Shaping a nanobody against the sulfurtransferase TusA

The site on the sulfurtransferase TusA poses a problem of mixed chemistry. Helical prolines and isoleucines offer nonpolar surface, but they lie among aspartates, glutamines and histidines that interact well with water. A binder has to cover the former while compensating any polar groups that it buries.

Target sequence: MTEHDAPIDQPFDATLDAIGLLCPLPVLKARKRLKALTAGAVLQVLADDPAAIIDLPHFCNEAGHVFLGQNQAEGHQIYLIRKGN

Starting nanobody (VHH) sequence: EVQLVESGGGLVQPGGSLTLSCAASGSTSSFSVMAWYRQAPGKKRELVAGISSGGRTGYMDSVKGRFTISRDNAKNSVYLQMNSLRAEDTAVYYCAAFIRRRGKLEYYWGQGTLVTVSS

Folding the sequences together gives this model.
Amino acid sequence: MTEHDAPIDQPFDATLDAIGLLCPLPVLKARKRLKALTAGAVLQVLADDPAAIIDLPHFCNEAGHVFLGQNQAEGHQIYLIRKGN
Amino acid sequence: EVQLVESGGGLVQPGGSLTLSCAASGSTSSFSVMAWYRQAPGKKRELVAGISSGGRTGYMDSVKGRFTISRDNAKNSVYLQMNSLRAEDTAVYYCAAFIRRRGKLEYYWGQGTLVTVSS
Repeated sequence: MTEHDAPIDQPFDATLDAIGLLCPLPVLKARKRLKALTAGAVLQVLADDPAAIIDLPHFCNEAGHVFLGQNQAEGHQIYLIRKGN
Repeated sequence: EVQLVESGGGLVQPGGSLTLSCAASGSTSSFSVMAWYRQAPGKKRELVAGISSGGRTGYMDSVKGRFTISRDNAKNSVYLQMNSLRAEDTAVYYCAAFIRRRGKLEYYWGQGTLVTVSS
């Protein structure tokens, strides 16, 4: 999956593939990946643990990132997160 | 056969309130997550809010503080209380239910219920 070939309409700067990972791993990996990005950059996260539907928005709120949204794809979820300051 | 049936949609003025309900029928299993999604014209279906069987919740930023998701595990039902409605909340709202079984995500969608926020 390329950084520019998103299944949703919004662009993103990086992709984290967390498919197959269970709580808390998708959030922990997203946190680490976001630390490496500049403010305003958008991270796409792919996950299939239903807990991520709740955990990723919650993480964004607690860490000061913007939860842009989530779409459901075949067999997994697609999240977009904008790194906050 | 699992069916999700939404109700409670309608036409409401800005600032108004609606309660959406969704009941899962035909299921012998409890879902780990139930959620509401919405799709506005010309946009992809997006997560609005989700709730786990244990009651933990997550919301998209634009609805936080205005919408409240809740569930009744015994009835396999999920609800969305929508307050302070705005024109941008106009969309078809879909109920979803999720369970992960050994390496496989299973999910179900309702047929959708229309919410129109207009003066």

Binding has not been measured, and all structures and outcomes described here are computed predictions. Each step changes the binder and is compared with the reference, the best design up to that point. Residues are numbered sequentially along each chain, without an antibody numbering scheme.

In the starting binder, Val33Tyr in CDR1 is predicted to reduce binding greatly. The valine rests against target Pro50, Ile53 and Ile54, whereas the tyrosine variant cannot be placed reliably. A large ring may fit poorly where a compact, branched side chain sits.

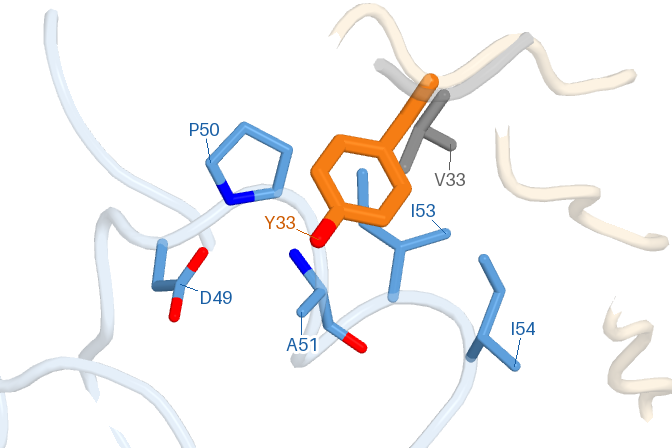
Val33Tyr, laid onto the earlier pose, with the old side chain gray, the new one orange and target residues, including Pro50, Ile53 and Ile54, blue. Dashes in these pictures mark polar contacts in a single prediction; some don't hold up in repeat predictions, and the text doesn't count them.

With Arg56Thr in CDR2, the binder is expected to grip the target far worse. Arginine lies against target Ile54 and forms a salt bridge with Asp55. Threonine has neither its reach nor its charge, which may explain why no dependable binding mode emerges.

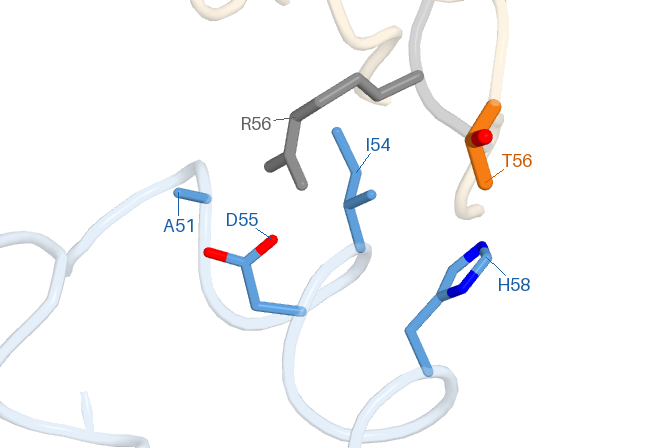
Arg56Thr beside target Ile54, Asp55 and His58.

Arg56Phe, at the same position, probably makes a worse binder. The ring only grazes target Ile54, the salt bridge to Asp55 is gone, and the nanobody docks differently. Nonpolar bulk appears to be a poor replacement for the charge.

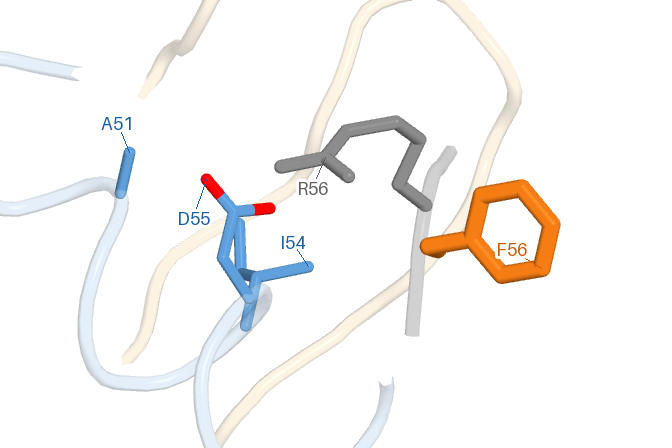
Arg56Phe beside target Ala51, Ile54 and Asp55.

In comparison to the reference, the binder carrying Tyr59Met in CDR2 shows essentially no change in predicted affinity. Tyrosine skims target Pro57 and Phe67, and methionine skims Asn61, suggesting a peripheral position. CDR3 gains some packing while binder Leu47 loses target Phe67. The starting design remains the reference.

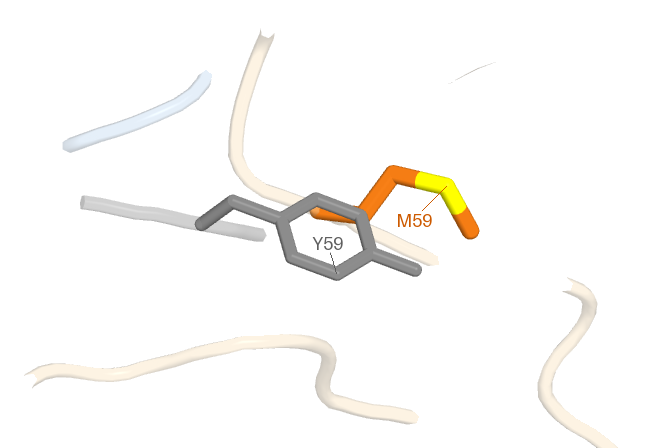
Tyr59Met, with no target residue near enough to be drawn.

Provided Ser32Asp is present in CDR1, the binder's hold is predicted to tighten. Serine scarcely reaches target Pro50, but aspartate settles against it, and binder Leu105 gains contact with target Gly75, His76 and Gln77. No new salt bridge appears, so the benefit may come from better seating of the loops. This variant becomes the reference.

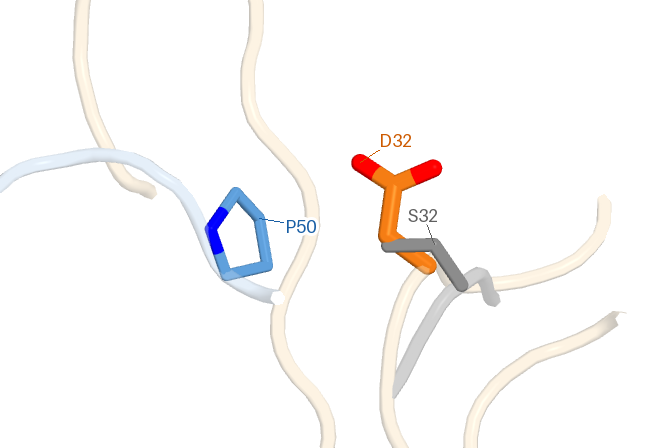
Ser32Asp beside target Pro50.

In this new reference, Arg56Leu reduces computed binding. The salt bridge to target Asp55 gives way to glancing contact with Ile54 and His58, in a different pose. Leucine can mimic the hydrocarbon stem of arginine, but that alone seems insufficient.

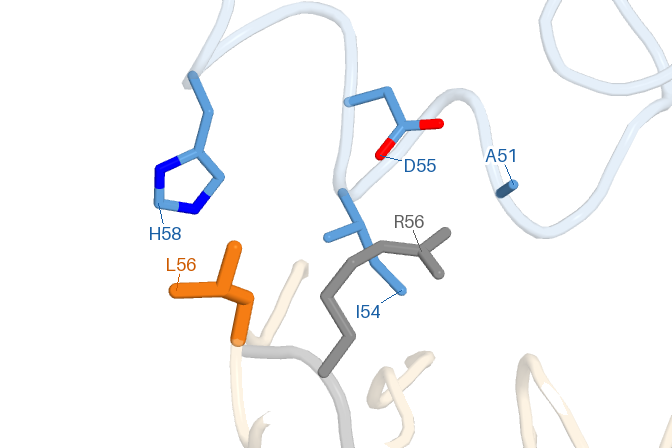
Arg56Leu beside target Ile54, Asp55 and His58.

With Phe98Met and Arg100Pro together in CDR3, the modelled grip is far worse. In the reference, the phenylalanine meets target Ile53, while the arginine lies against target Leu22 and Pro50 and pairs with Asp48. The variant has no reliable placement. Losing a ring, losing a charge and constraining the backbone could each contribute.

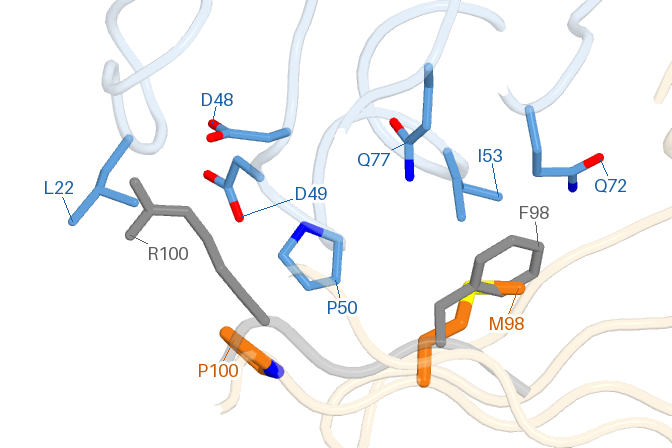
Phe98Met and Arg100Pro near target Leu22, Asp48, Pro50 and Ile53.

The CDR2 pair Gly50Thr and Ile51Leu is predicted to make a much worse binder. Both original residues only brush target Ile54, yet the variant finds no convincing pose. Such light contacts do not explain the loss, although a side chain in place of glycine might crowd the interface.

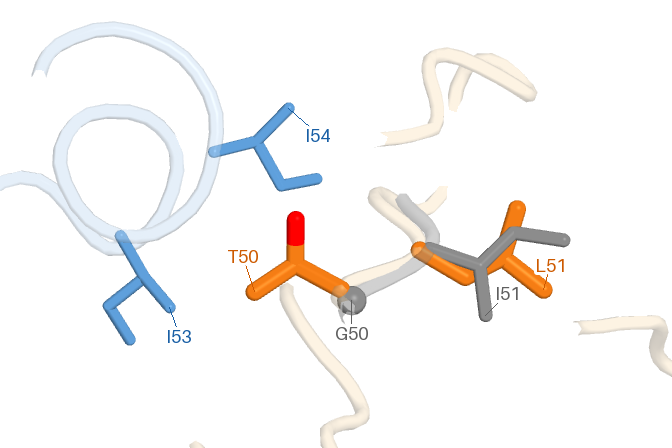
Gly50Thr and Ile51Leu, laid onto the earlier pose, near target Ile53 and Ile54.

Compared with the reference, the binder carrying Arg56Asn shows a loss of predicted affinity. Asparagine makes only faint contact with target Ile54 and no salt bridge to Asp55, and binder Leu105 comes away from target Gly75 and His76. A short, neutral polar group apparently cannot stand in for arginine either.

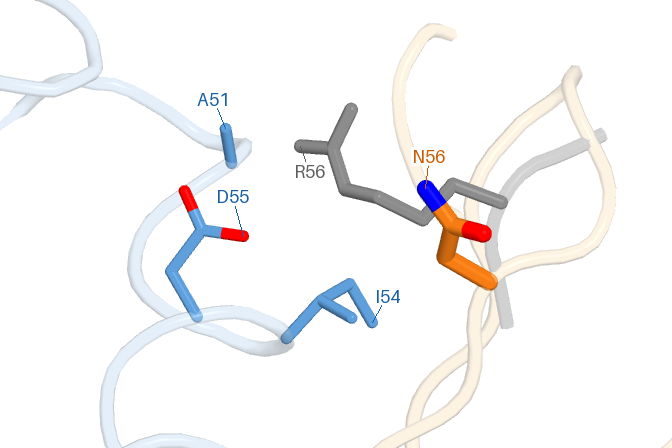
Arg56Asn beside target Ala51, Ile54 and Asp55.

When Ile51Lys in CDR2 and Lys104Leu in CDR3 are present, the hold is expected to stay about the same. Binder position 51 still just grazes target Ile54. The new leucine sits more closely on target Gly75 than lysine does, but binder Leu105 loses that residue, and binder Val33 and Leu47 lose target Ile53. These changes may offset one another, and neither substitution is kept.

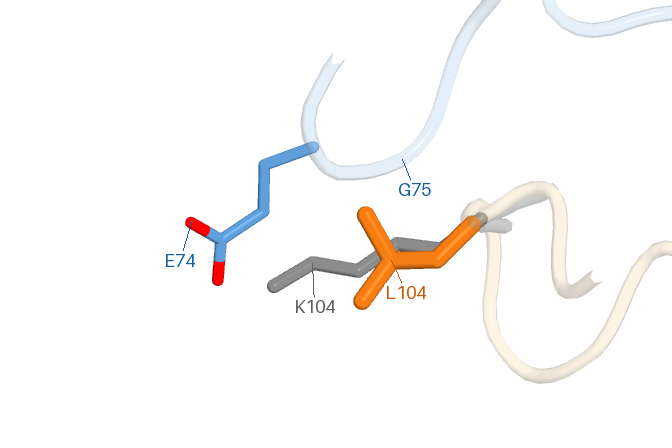
Lys104Leu beside target Glu74 and Gly75.

In this binder, Phe98Asn alone sharply reduces predicted binding. The phenylalanine covers target Ile53, and with asparagine no trustworthy complex is obtained. A small amide is presumably a poor partner for this nonpolar surface.

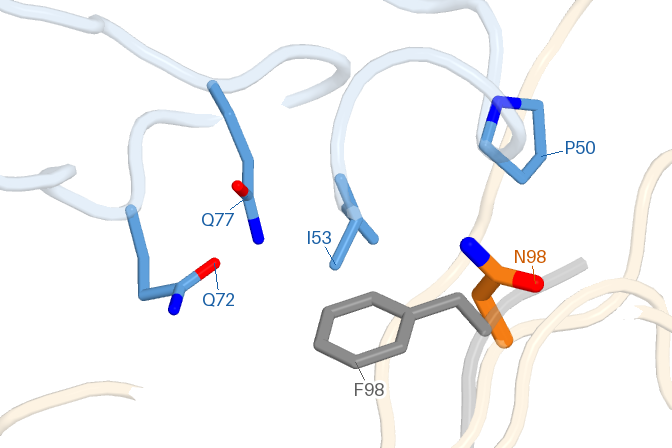
Phe98Asn, laid onto the earlier pose, near target Pro50, Ile53 and Gln72.

With Tyr107Trp in CDR3, the modelled binder grips the target about as well as before. The larger ring retains tyrosine's contact with target Gln72 and adds Ala73, but binder Val33 loses target Ile53 and binder Leu105 loses target Gly75. The extra aromatic surface brings no evident advantage, and the reference stands.

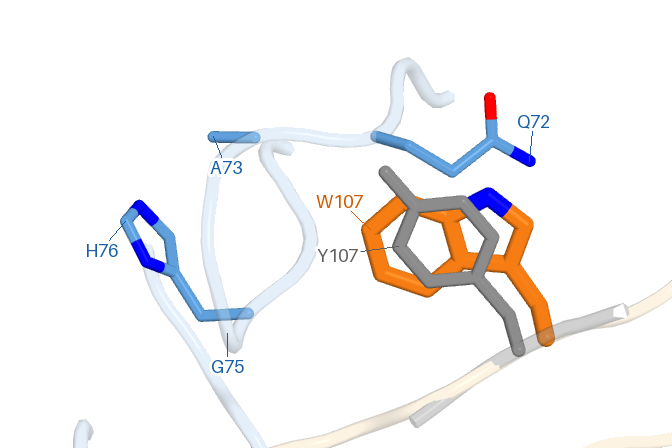
Tyr107Trp beside target Gln72 and Ala73.

Arg56Tyr is predicted to give a worse binder. Tyrosine only skims target Ile54 and forfeits the salt bridge to Asp55, although binder Phe98 gains target Gln72. Every replacement tried here lacks a positive charge and fares worse, which points to the ion pair as the important feature.

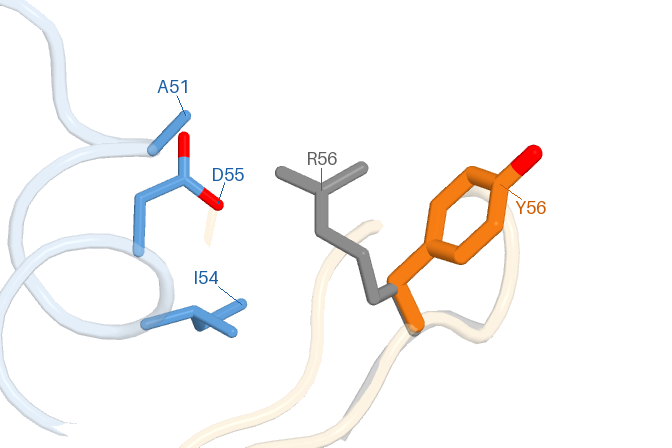
Arg56Tyr beside target Ala51, Ile54 and Asp55.

Relative to the reference, the binder carrying Tyr107Asp shows a gain in computed affinity. Tyrosine leans on target Gln72, whereas aspartate only brushes Gln72 and Met1, and binder Leu105 loses its packing against target Gly75. The contacts do not account for the improvement. Tyr107Asp joins Ser32Asp in the reference.

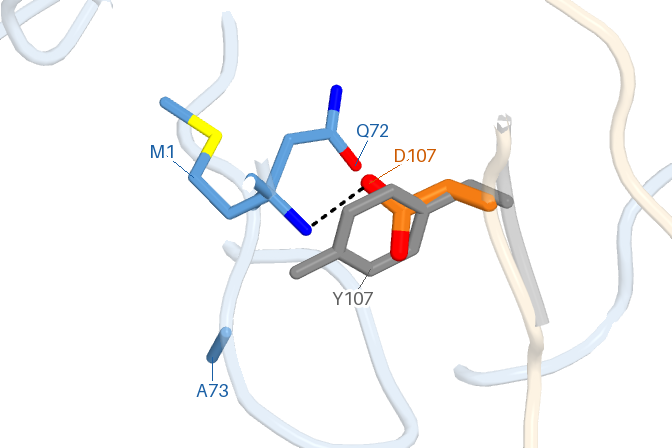
Tyr107Asp near target Met1, Gln72 and Ala73.

Once Lys104Thr and Leu105Phe are present in CDR3, the hold is predicted to loosen greatly. Threonine gives up lysine's slight contact with target Gly75. Phenylalanine keeps leucine's packing against target Asp48, Pro50 and His76 and extends it to Gly75 and Gln77, but the backbone hydrogen bond to Gly75 disappears. The loop may sit less well despite touching more surface, though neither substitution can be blamed alone.

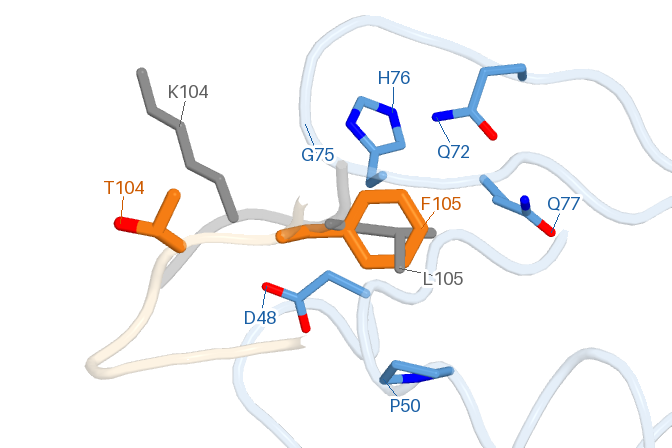
Lys104Thr and Leu105Phe near target Asp48, Pro50, Gly75 and His76.

In the binder that now carries Asp107, Phe98Asn is computed to reduce binding severely. Packing against target Ile53 is replaced by a marginal contact with Pro50, and the nanobody adopts another pose. The agreement between two backgrounds supports a need for nonpolar bulk here.

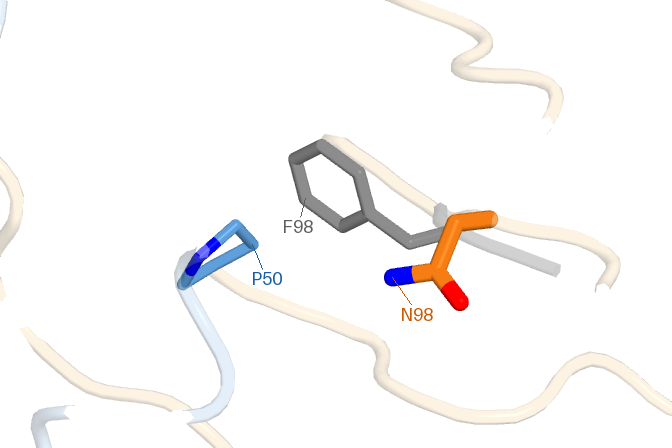
Phe98Asn near target Pro50, with the old binder laid onto the new pose.

With Gly58Met in CDR2 and Glu106Tyr in CDR3, the binder is predicted to grip better. Glycine hardly reaches target Ile54, while methionine lies across Ile54 and Pro57, a plausible match for its flexible, nonpolar chain. Binder position 106 has no stable target contact before or after.

The pose also shifts, so that binder Lys44 forms a salt bridge with target Asp9 and binder Arg56 rests on target Ile54. Binder Val33 leaves that isoleucine, and hydrogen bonds to target Asn61 and Gly75 are lost. The gain cannot be assigned to either substitution alone, and both enter the reference.

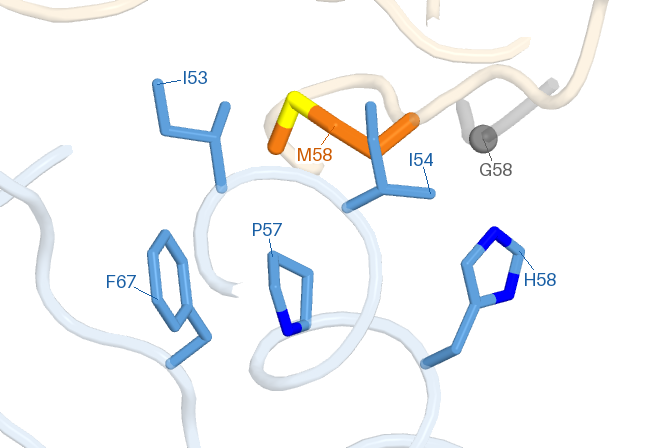
Gly58Met near target Ile54, Pro57 and His58.

Ile51Leu combined with the reversion Asp107Tyr probably makes a worse binder. Leucine, like isoleucine, only grazes target Ile54. Tyrosine keeps the packing that aspartate now has against target Gln72 and adds a hydrogen bond to the Ala73 backbone. However, the pose moves, breaking the salt bridge from binder Lys44 to target Asp9 and the backbone hydrogen bond from binder Thr57 to target His58. These losses may outweigh the new contacts, and the pair is not kept.

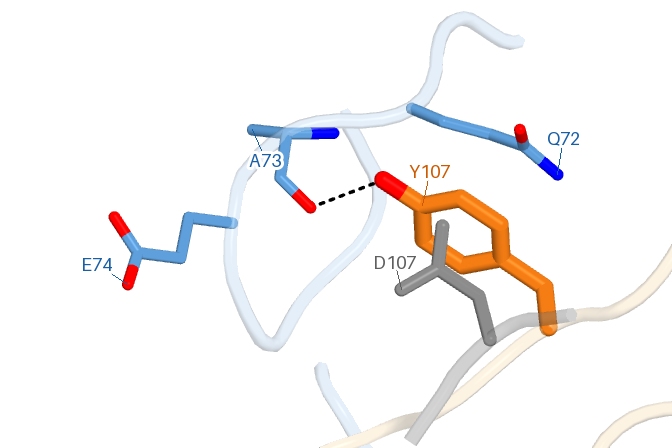
Asp107Tyr beside target Gln72, Ala73 and Glu74.

In comparison to the current reference, the binder carrying Val33Tyr shows a large loss of predicted affinity. Valine contacts target Pro50 and Ile53, while tyrosine meets Pro50, Ala51 and Ile54. Framework contacts grow around target Gly69 and Gln70, but binder Asp32 loses target Pro50, binder Phe98 loses target Gln72, and the salt bridge to target Asp9 breaks. The ring again seems too large to let its neighbours seat properly.

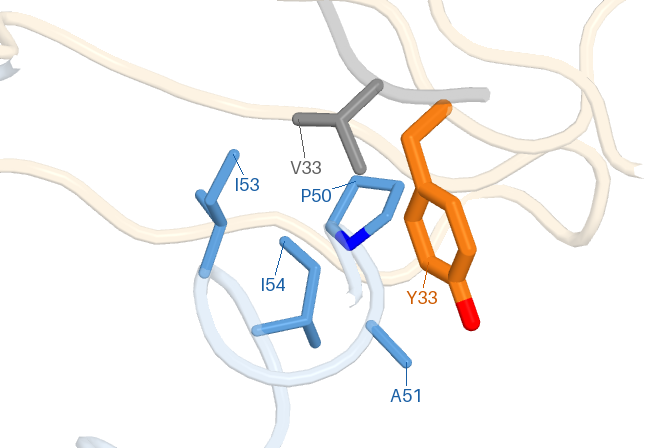
Val33Tyr beside target Pro50, Ala51, Ile53 and Ile54.

The best design overall carries Ser32Asp, Gly58Met, Glu106Tyr and Tyr107Asp. It is predicted to be a far better binder than the starting nanobody, and its interface is modelled with confidence.

Final sequence: EVQLVESGGGLVQPGGSLTLSCAASGSTSSFDVMAWYRQAPGKKRELVAGISSGGRTMYMDSVKGRFTISRDNAKNSVYLQMNSLRAEDTAVYYCAAFIRRRGKLYDYWGQGTLVTVSS

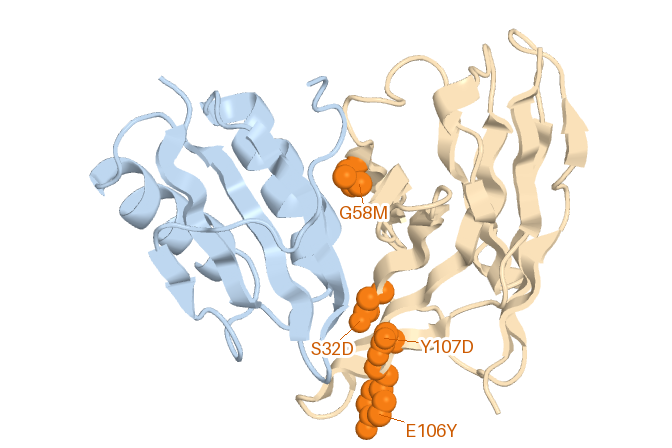
The whole final complex, with the target pale blue, the binder pale orange and the side chains that differ from the start as orange spheres.

The predictions favor a binder that covers the nonpolar patch of target Pro50, Ile53, Ile54 and Pro57 with side chains of fitting size: a compact valine at binder position 33, a phenylalanine at 98 and a methionine at 58, the last tested only alongside Tyr106. Positive charges meet the target's aspartates, with binder Arg56 on Asp55, Arg100 on Asp48 and Lys44 on Asp9, although only Arg56 is tested in isolation. Binder Leu105 lies along target Gly75 to Gln77, and framework Tyr37 and Trp109 meet target Gln70 and Gln72. Aspartate is favored at binder positions 32 and 107, though neither forms a salt bridge.

The changes to avoid in the binder, according to the same predictions, are a bulky ring at 33, an uncharged residue at 56 and a small polar one at 98. The pairs Phe98Met with Arg100Pro, Gly50Thr with Ile51Leu, and Lys104Thr with Leu105Phe are also strongly disfavored. Added contact area is not enough on this target, which appears to reward close nonpolar fit bordered by well-placed salt bridges.